The binder covers a mixed surface on its target, an addiction module antidote protein from Pseudomonadota. Near the target's N-terminus, loops and short helical stretches present hydrophobic side chains, and the helices that follow add a nonpolar patch bordered by acidic residues. The binder is a helical miniprotein of 87 residues.

Target sequence: MSETTRIADLPEFDITEHLEDDQAIAEYLTVVLEDDDPALLAAALGDIARARGMTEIARLSGITREALYKALRADAAPRFDTINRVCHALGVKLVAQTR

Starting binder sequence: SLTKAEMEKYLEANEQAKNILGEEVKAIRDLGIDDKEIIGDAKAQIRKLLRISAAFRIYVRARGEDKIAEKLKEIFRTLRYLLSLLQ

Predicted starting complex, target first:
């Protein structure tokens, strides 16, 4: 058997340690939103919610912790209402811009 | 806090991970693999690196490392393309 290199085996940059600044969070979400990928967006919001505290985000969004955890899994496709409530809880406003 | 040399080392790691995932996607397509667990695992790994490269890009750009940030943007674009090949 040979050792197989996987993405999980590479040194990881700790996303949550570097998303404490509101501006960095907004920029991170903007990059993630460059494409239409609900699973990527769900996972990215999960990163931010864990960095800020899942209990506090649940309280501010009006979503239970369990529902929030399920909605923000890496393979989720959350409803826009859920996305909007989480963004509101994070203090982030979604805006439309032309390219 | 990372030094420039450490940032370049992490950039190289992101590049290597992208290349590994590129080879995995190519193999999936060339061999006609349709196993949902294999494809799903590849997608999950690509999405994880998408998030890592995006967060790291923001980090290095805040520190004035615009050239490193541009390379991470290119990695991100390549990963989006790889993901689209698994649709």
């Amino acid at each position: 058997m040979s050792e197989t290199t996987r993405i999980a085996d590479l040194p990881e940059f700790d996303i949550t340690e570097h998303l404490e600044d509101d501006q960095a969070i907004a920029e991170y979400l903007t990059v993630v939103l460059e494409d239409d990928d609900p699973a990527l967006l769900a996972a990215a919001l999960g990163d931010i919610a864990r960095a800020r505290g899942m209990t506090e985000i649940a309280r501010l969004s009006g979503i239970t912790r369990e529902a929030l955890y399920k909605a923000l899994r890496a393979d989720a496709a959350p409803r826009f209402d859920t996305i909007n409530r989480v963004c509101h809880a994070l203090g982030v406003k979604l805006v439309a811009q032309t390219r | 806090s990372l030094t420039k040399a450490e940032m370049e080392k992490y950039l190289e790691a992101n590049e290597q991970a992208k290349n590994i995932l590129g080879e995995e996607v190519k193999a999936i397509r060339d061999l006609g693999i349709d196993d949902k667990e294999i494809i799903g695992d590849a997608k999950a790994q690509i999405r994880k690196l998408l998030r890592i490269s995006a967060a790291f890009r923001i980090y290095v750009r805040a520190r004035g490392e615009d050239k490193i940030a541009e390379k991470l943007k290119e990695i991100f674009r390549t990963l989006r393309y790889l993901l689209s090949l698994l649709q």

Every structure and binding effect here is computed rather than measured. Each design is compared with the parent sequence, meaning the best one so far, and mutations are always in the binder.

The first design combines A54->F and R57->Q in helix 2, where A54 rests against the target's Y28 and V31, and R57 also meets V31. Predicted affinity is far lower, and no reliable binding arrangement emerges. Phenylalanine may be too bulky for the site, though its effect cannot be separated from the glutamine's. The starting sequence remains the parent.

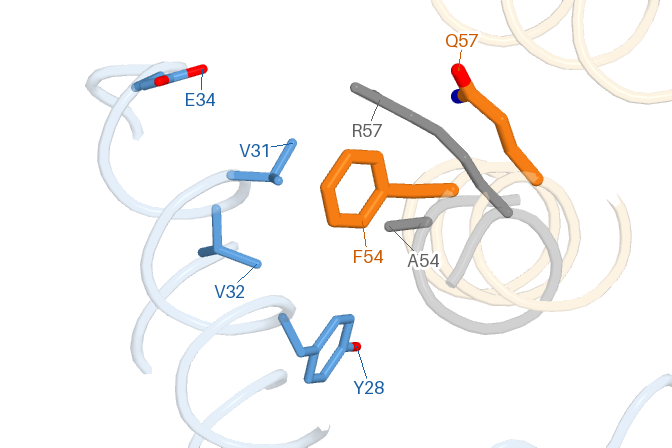
A54->F and R57->Q beside target Y28, V31, V32 and E34, with old side chains in gray, new ones in orange and target residues in blue. Here and below, any dashes link polar atoms that lie close in one sampled model; some don't hold up in repeat predictions, and the text doesn't count them.

R51->W replaces an arginine that lies across the target's L40, A43 and A44 and forms a salt bridge with its D47, close to the target's like-charged R50. Predicted affinity decreases sharply, and the binder cannot be placed with confidence. A rigid, neutral ring probably cannot imitate a flexible stem with a charged tip.

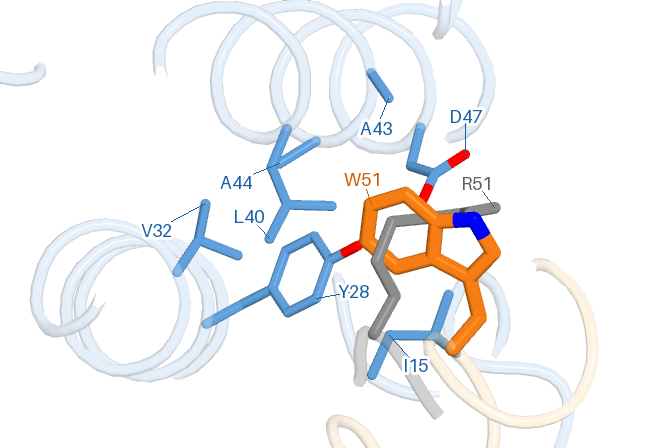
R51->W among target residues including L40, A43, A44 and D47.

Q16->K changes a helix 1 residue that has no consistent contact with the target. Predicted affinity is essentially unchanged. The lysine finds no steady partner either, which may explain the result, although the binder's K48 now touches target I7. The mutation is not kept.

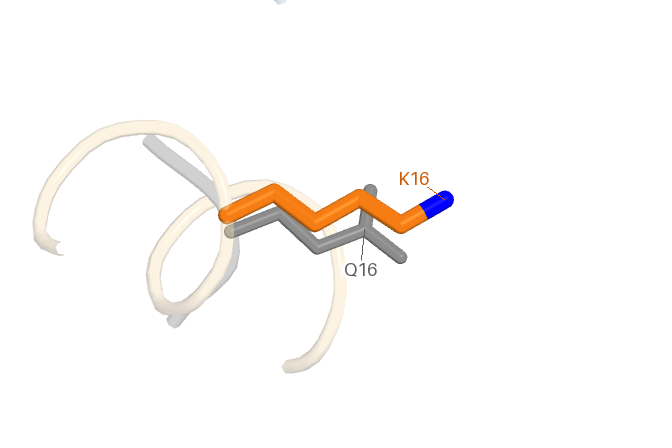
Q16->K, with no target residue near enough to be drawn.

In helix 3, R80->I comes with L83->V. R80 forms salt bridges with the target's E34 and D35, while L83 grazes its D37. The pair has much lower predicted affinity and no well-defined complex. Lost charge pairing could contribute, as could placing two beta-branched residues in a helix, but neither mutation is tested alone.

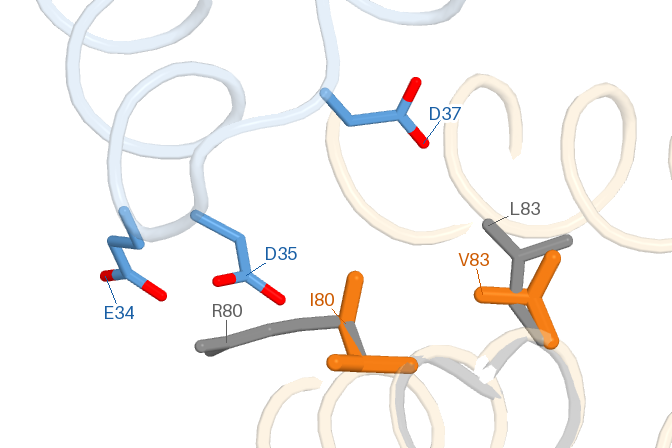
R80->I and L83->V, overlaid on the parent's pose near target E34, D35 and D37.

R47->W alters an arginine that lies against the target's D37, A39 and L40 and pairs with the charge of D37. A large decrease in predicted affinity follows, leaving the binding mode uncertain. Tryptophan cannot make that salt bridge, and its bulk may be an added burden.

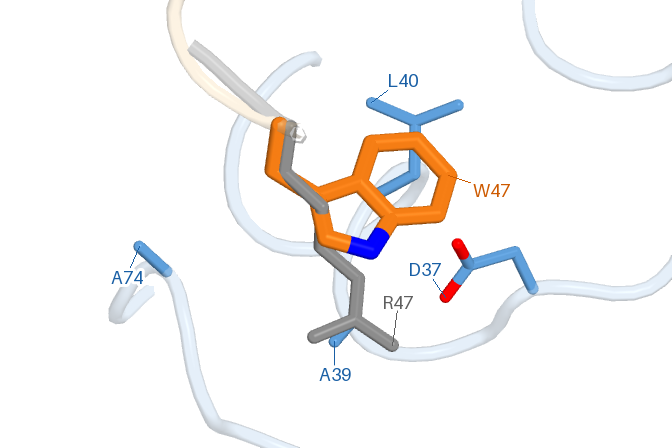
R47->W, superimposed on the parent's pose with target D37, A39, L40 and A74.

Another design joins Q45->E to A55->P. Q45 touches the target's I7, and A55 nestles among its F13, I15 and Y28. Predicted affinity is far lower, with no dependable structure of the complex. Proline could distort helix 2 in the middle of the interface, although the new negative charge may also matter.

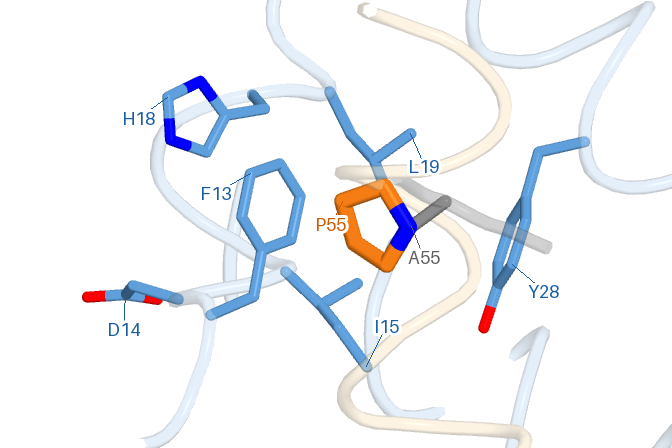
A55->P, laid onto the parent's pose near target residues including F13, I15 and Y28.

L50->I and R57->M change residues that contact the target's L40 and V31, respectively. Predicted affinity holds about level, and the parent sequence stays. I50 still meets target L40, while M57 only brushes V31, suggesting that the arginine at 57 contributes little.

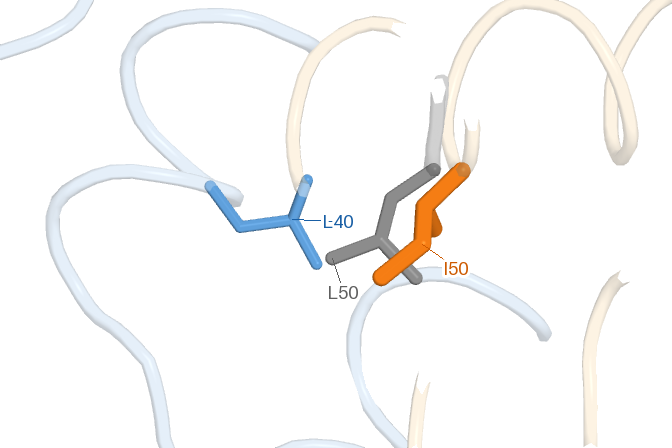
L50->I next to target L40.

R51->Y is paired with Y59->F. R51 is the arginine reaching over the target's nonpolar patch to D47, and Y59 leans on the target's F13 and H18. Predicted affinity decreases. F59 keeps both neighbours, but Y51 holds only target A43, and the binder shifts. It gains contacts with the target's L10, P11 and E12, while binder R47 loses its salt bridge and its hold on target A39 and L40. Removing R51 is the likelier cause, though the pair cannot prove it.

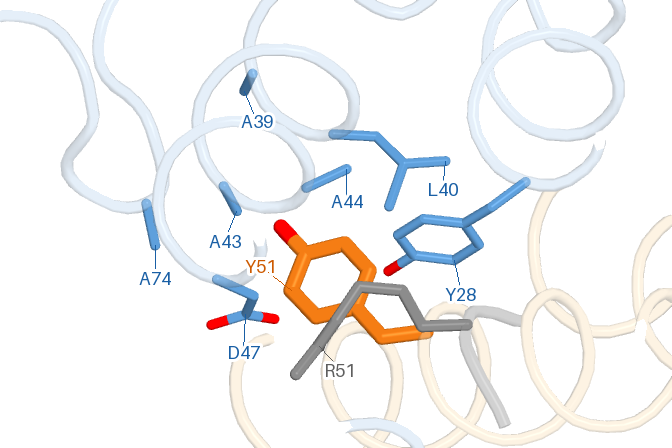
R51->Y with nearby target residues, including Y28, L40, A43 and D47.

R57->Y puts a ring in place of the arginine beside the target's V31. There is little change in predicted affinity, and the mutation is set aside. Tyrosine keeps the contact, binder R80 gains a hydrogen bond to the backbone of target V31, and binder A55 loses touch with target F13. Position 57 appears fairly tolerant.

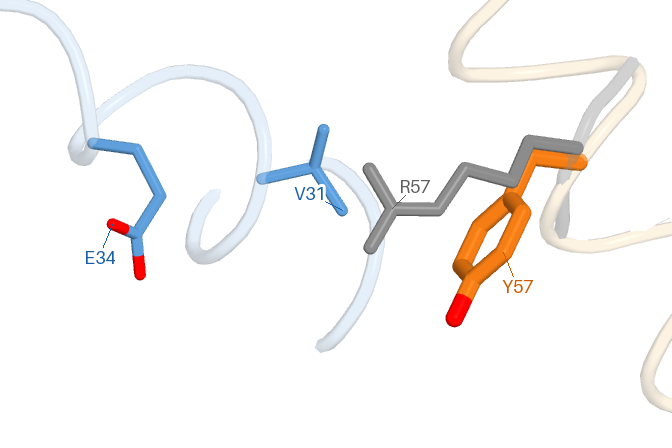
R57->Y beside target V31 and E34.

A55->R brings a long, charged side chain to the alanine site surrounded by the target's F13, I15 and Y28. Predicted affinity decreases steeply, and no convincing complex forms. As with the proline design, the result fits a snug hydrophobic site that suits a small, helix-friendly residue.

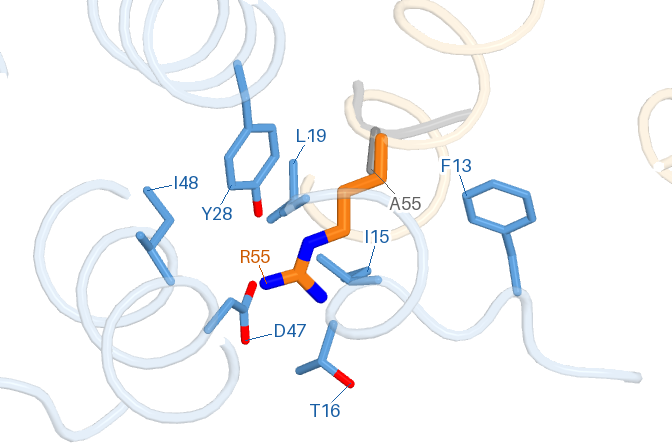
A55->R, overlaid on the parent's pose among target residues including F13, I15 and Y28.

R51->N and R61->K alter the arginines that pair with the target's D47 and E27, respectively. Predicted affinity is much lower, and the binder's position is unresolved. Lysine preserves a positive charge, whereas asparagine gives up both charge and reach, so suspicion falls mainly on position 51.

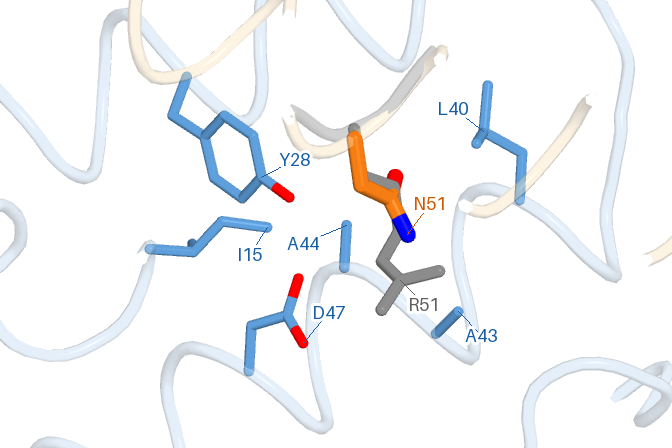
R51->N, placed on the parent's pose near target residues including L40, A43, A44 and D47.

R47->Q substitutes a neutral polar residue for the arginine that contacts the target's D37, A39 and L40. Predicted affinity is lower. Glutamine merely skims target L40 and A74, with no salt bridge, and several contacts rearrange elsewhere. Together with the tryptophan result, this suggests that arginine's charge and length both help here.

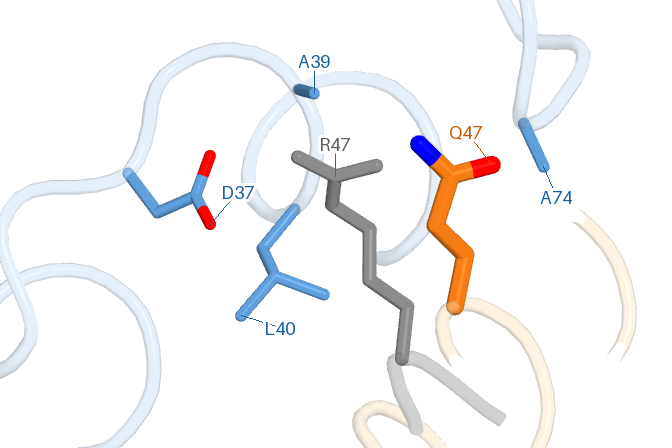
R47->Q with target D37, A39, L40 and A74.

F56->L, still on the starting sequence, exchanges a helix 2 ring that rests on the target's F13 for a smaller aliphatic group. Predicted affinity increases greatly, and this design becomes the parent sequence. Leucine keeps the contact, binder L2 also reaches target F13, and binder K9 and A13 meet target P11. The smaller side chain plausibly lets helix 1 settle against the target's N-terminal loop.

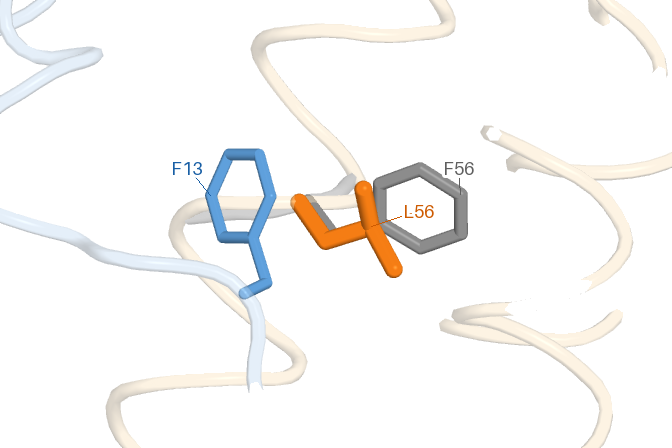
F56->L against target F13.

L2->Y and R80->P are made together. L2, in a binder loop, touches target F13, and R80 bridges to target E34 and D35. Predicted affinity stays about the same, so neither is kept. Y2 reaches the target's F13 and H18, while P80 hardly meets its D35, which binder F76 now contacts. The R80 salt bridges may be dispensable in this parent, or the added packing may offset their loss.

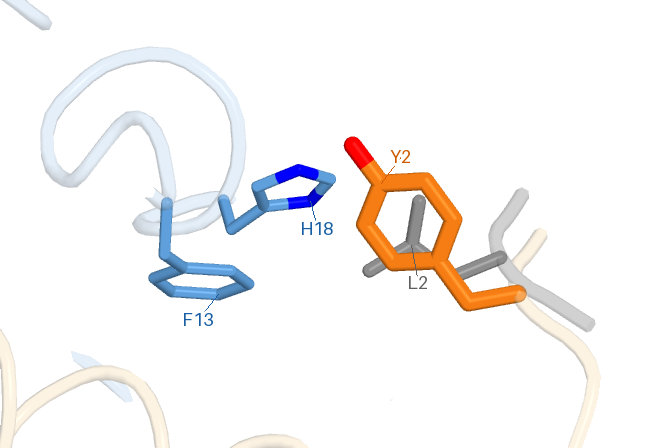
L2->Y near target F13 and H18.

L49->W and A54->I both enlarge helix 2 residues. L49 has no stable target contact, and A54 sits on the target's Y28 and V31. Predicted affinity is higher, and both mutations join the parent sequence. W49 spans the target's I7, L10 and E12, and I54 keeps the alanine's partners, though binder L50 loses target L40. The broad tryptophan ring may bury additional surface, and isoleucine may fill its site better, but their shares are unknown.

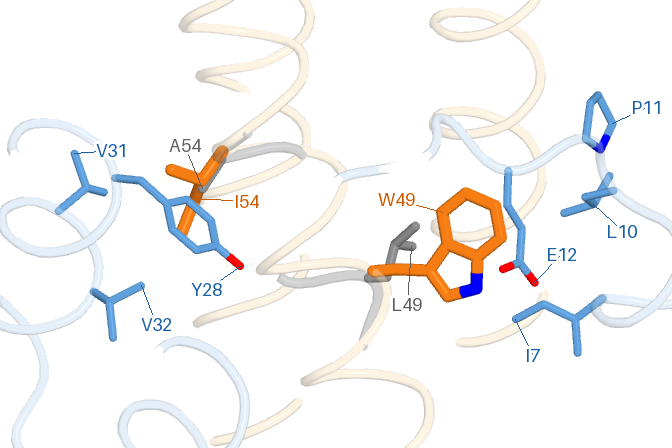
L49->W and A54->I with target residues including I7, L10, E12, Y28 and V31.

Y10->M changes a helix 1 tyrosine lying along the target's P11, E12 and F13. Predicted affinity barely moves, and the tyrosine is retained. Methionine holds target P11 and F13 but not E12, and binder R80 loses its salt bridge to target E34. A flexible hydrophobic group seems to supply most of what the ring does.

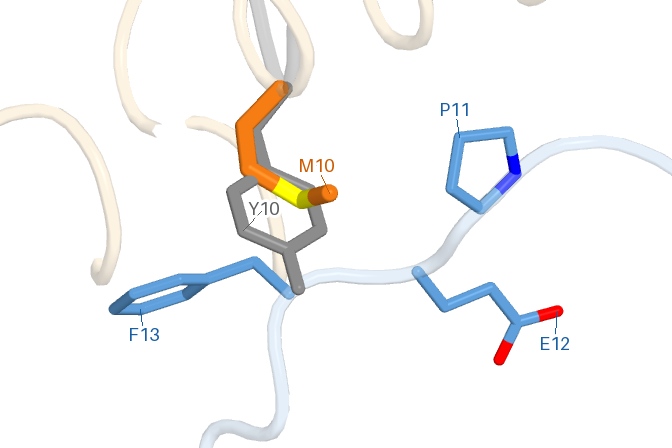
Y10->M alongside target P11, E12 and F13.

Q16->K returns in a parent where Q16 touches the target's L10. The outcome is a similar predicted affinity, so the parent sequence stands. Lysine preserves the contact, probably through its hydrocarbon stem, and the bridge from binder R80 to target E34 again disappears without evident cost.

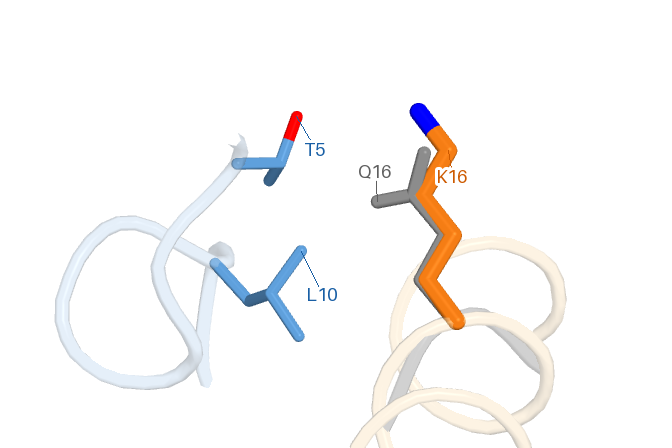
Q16->K near target T5 and L10.

The best design overall carries L49->W, A54->I and F56->L. Its predicted affinity is far higher than the starting sequence's, and its interface is modelled with confidence.

Final binder sequence: SLTKAEMEKYLEANEQAKNILGEEVKAIRDLGIDDKEIIGDAKAQIRKWLRISIALRIYVRARGEDKIAEKLKEIFRTLRYLLSLLQ

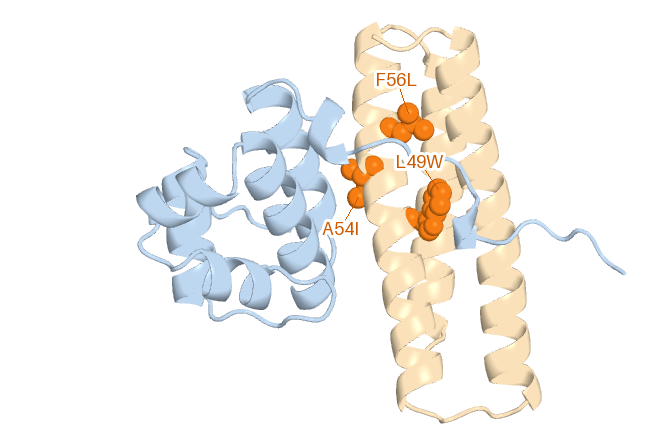
The whole final complex, with the target in pale blue, the binder in pale orange and side chains that differ from the start as orange spheres.

For this target, the predictions favor an interface carried by helix 2, with arginines at binder positions 47 and 51 that cross nonpolar surface and pair with the target's D37 and D47. Every design that replaces either with an aromatic or a neutral amide has lower predicted affinity. They also favor alanine at 55, facing the target's F13, I15 and Y28, and leucine over phenylalanine at 56, where the change comes with added helix 1 contacts to the target's loop. Tryptophan at 49 and isoleucine at 54 are favored as a pair.

Binder positions 10, 16, 50 and 57 look more forgiving, and the evidence at 80 is mixed. The predictions argue against removing R47 or R51 and against a long, charged residue at 55. Proline at 55 and phenylalanine at 54 also look best avoided, although each appears only alongside another mutation.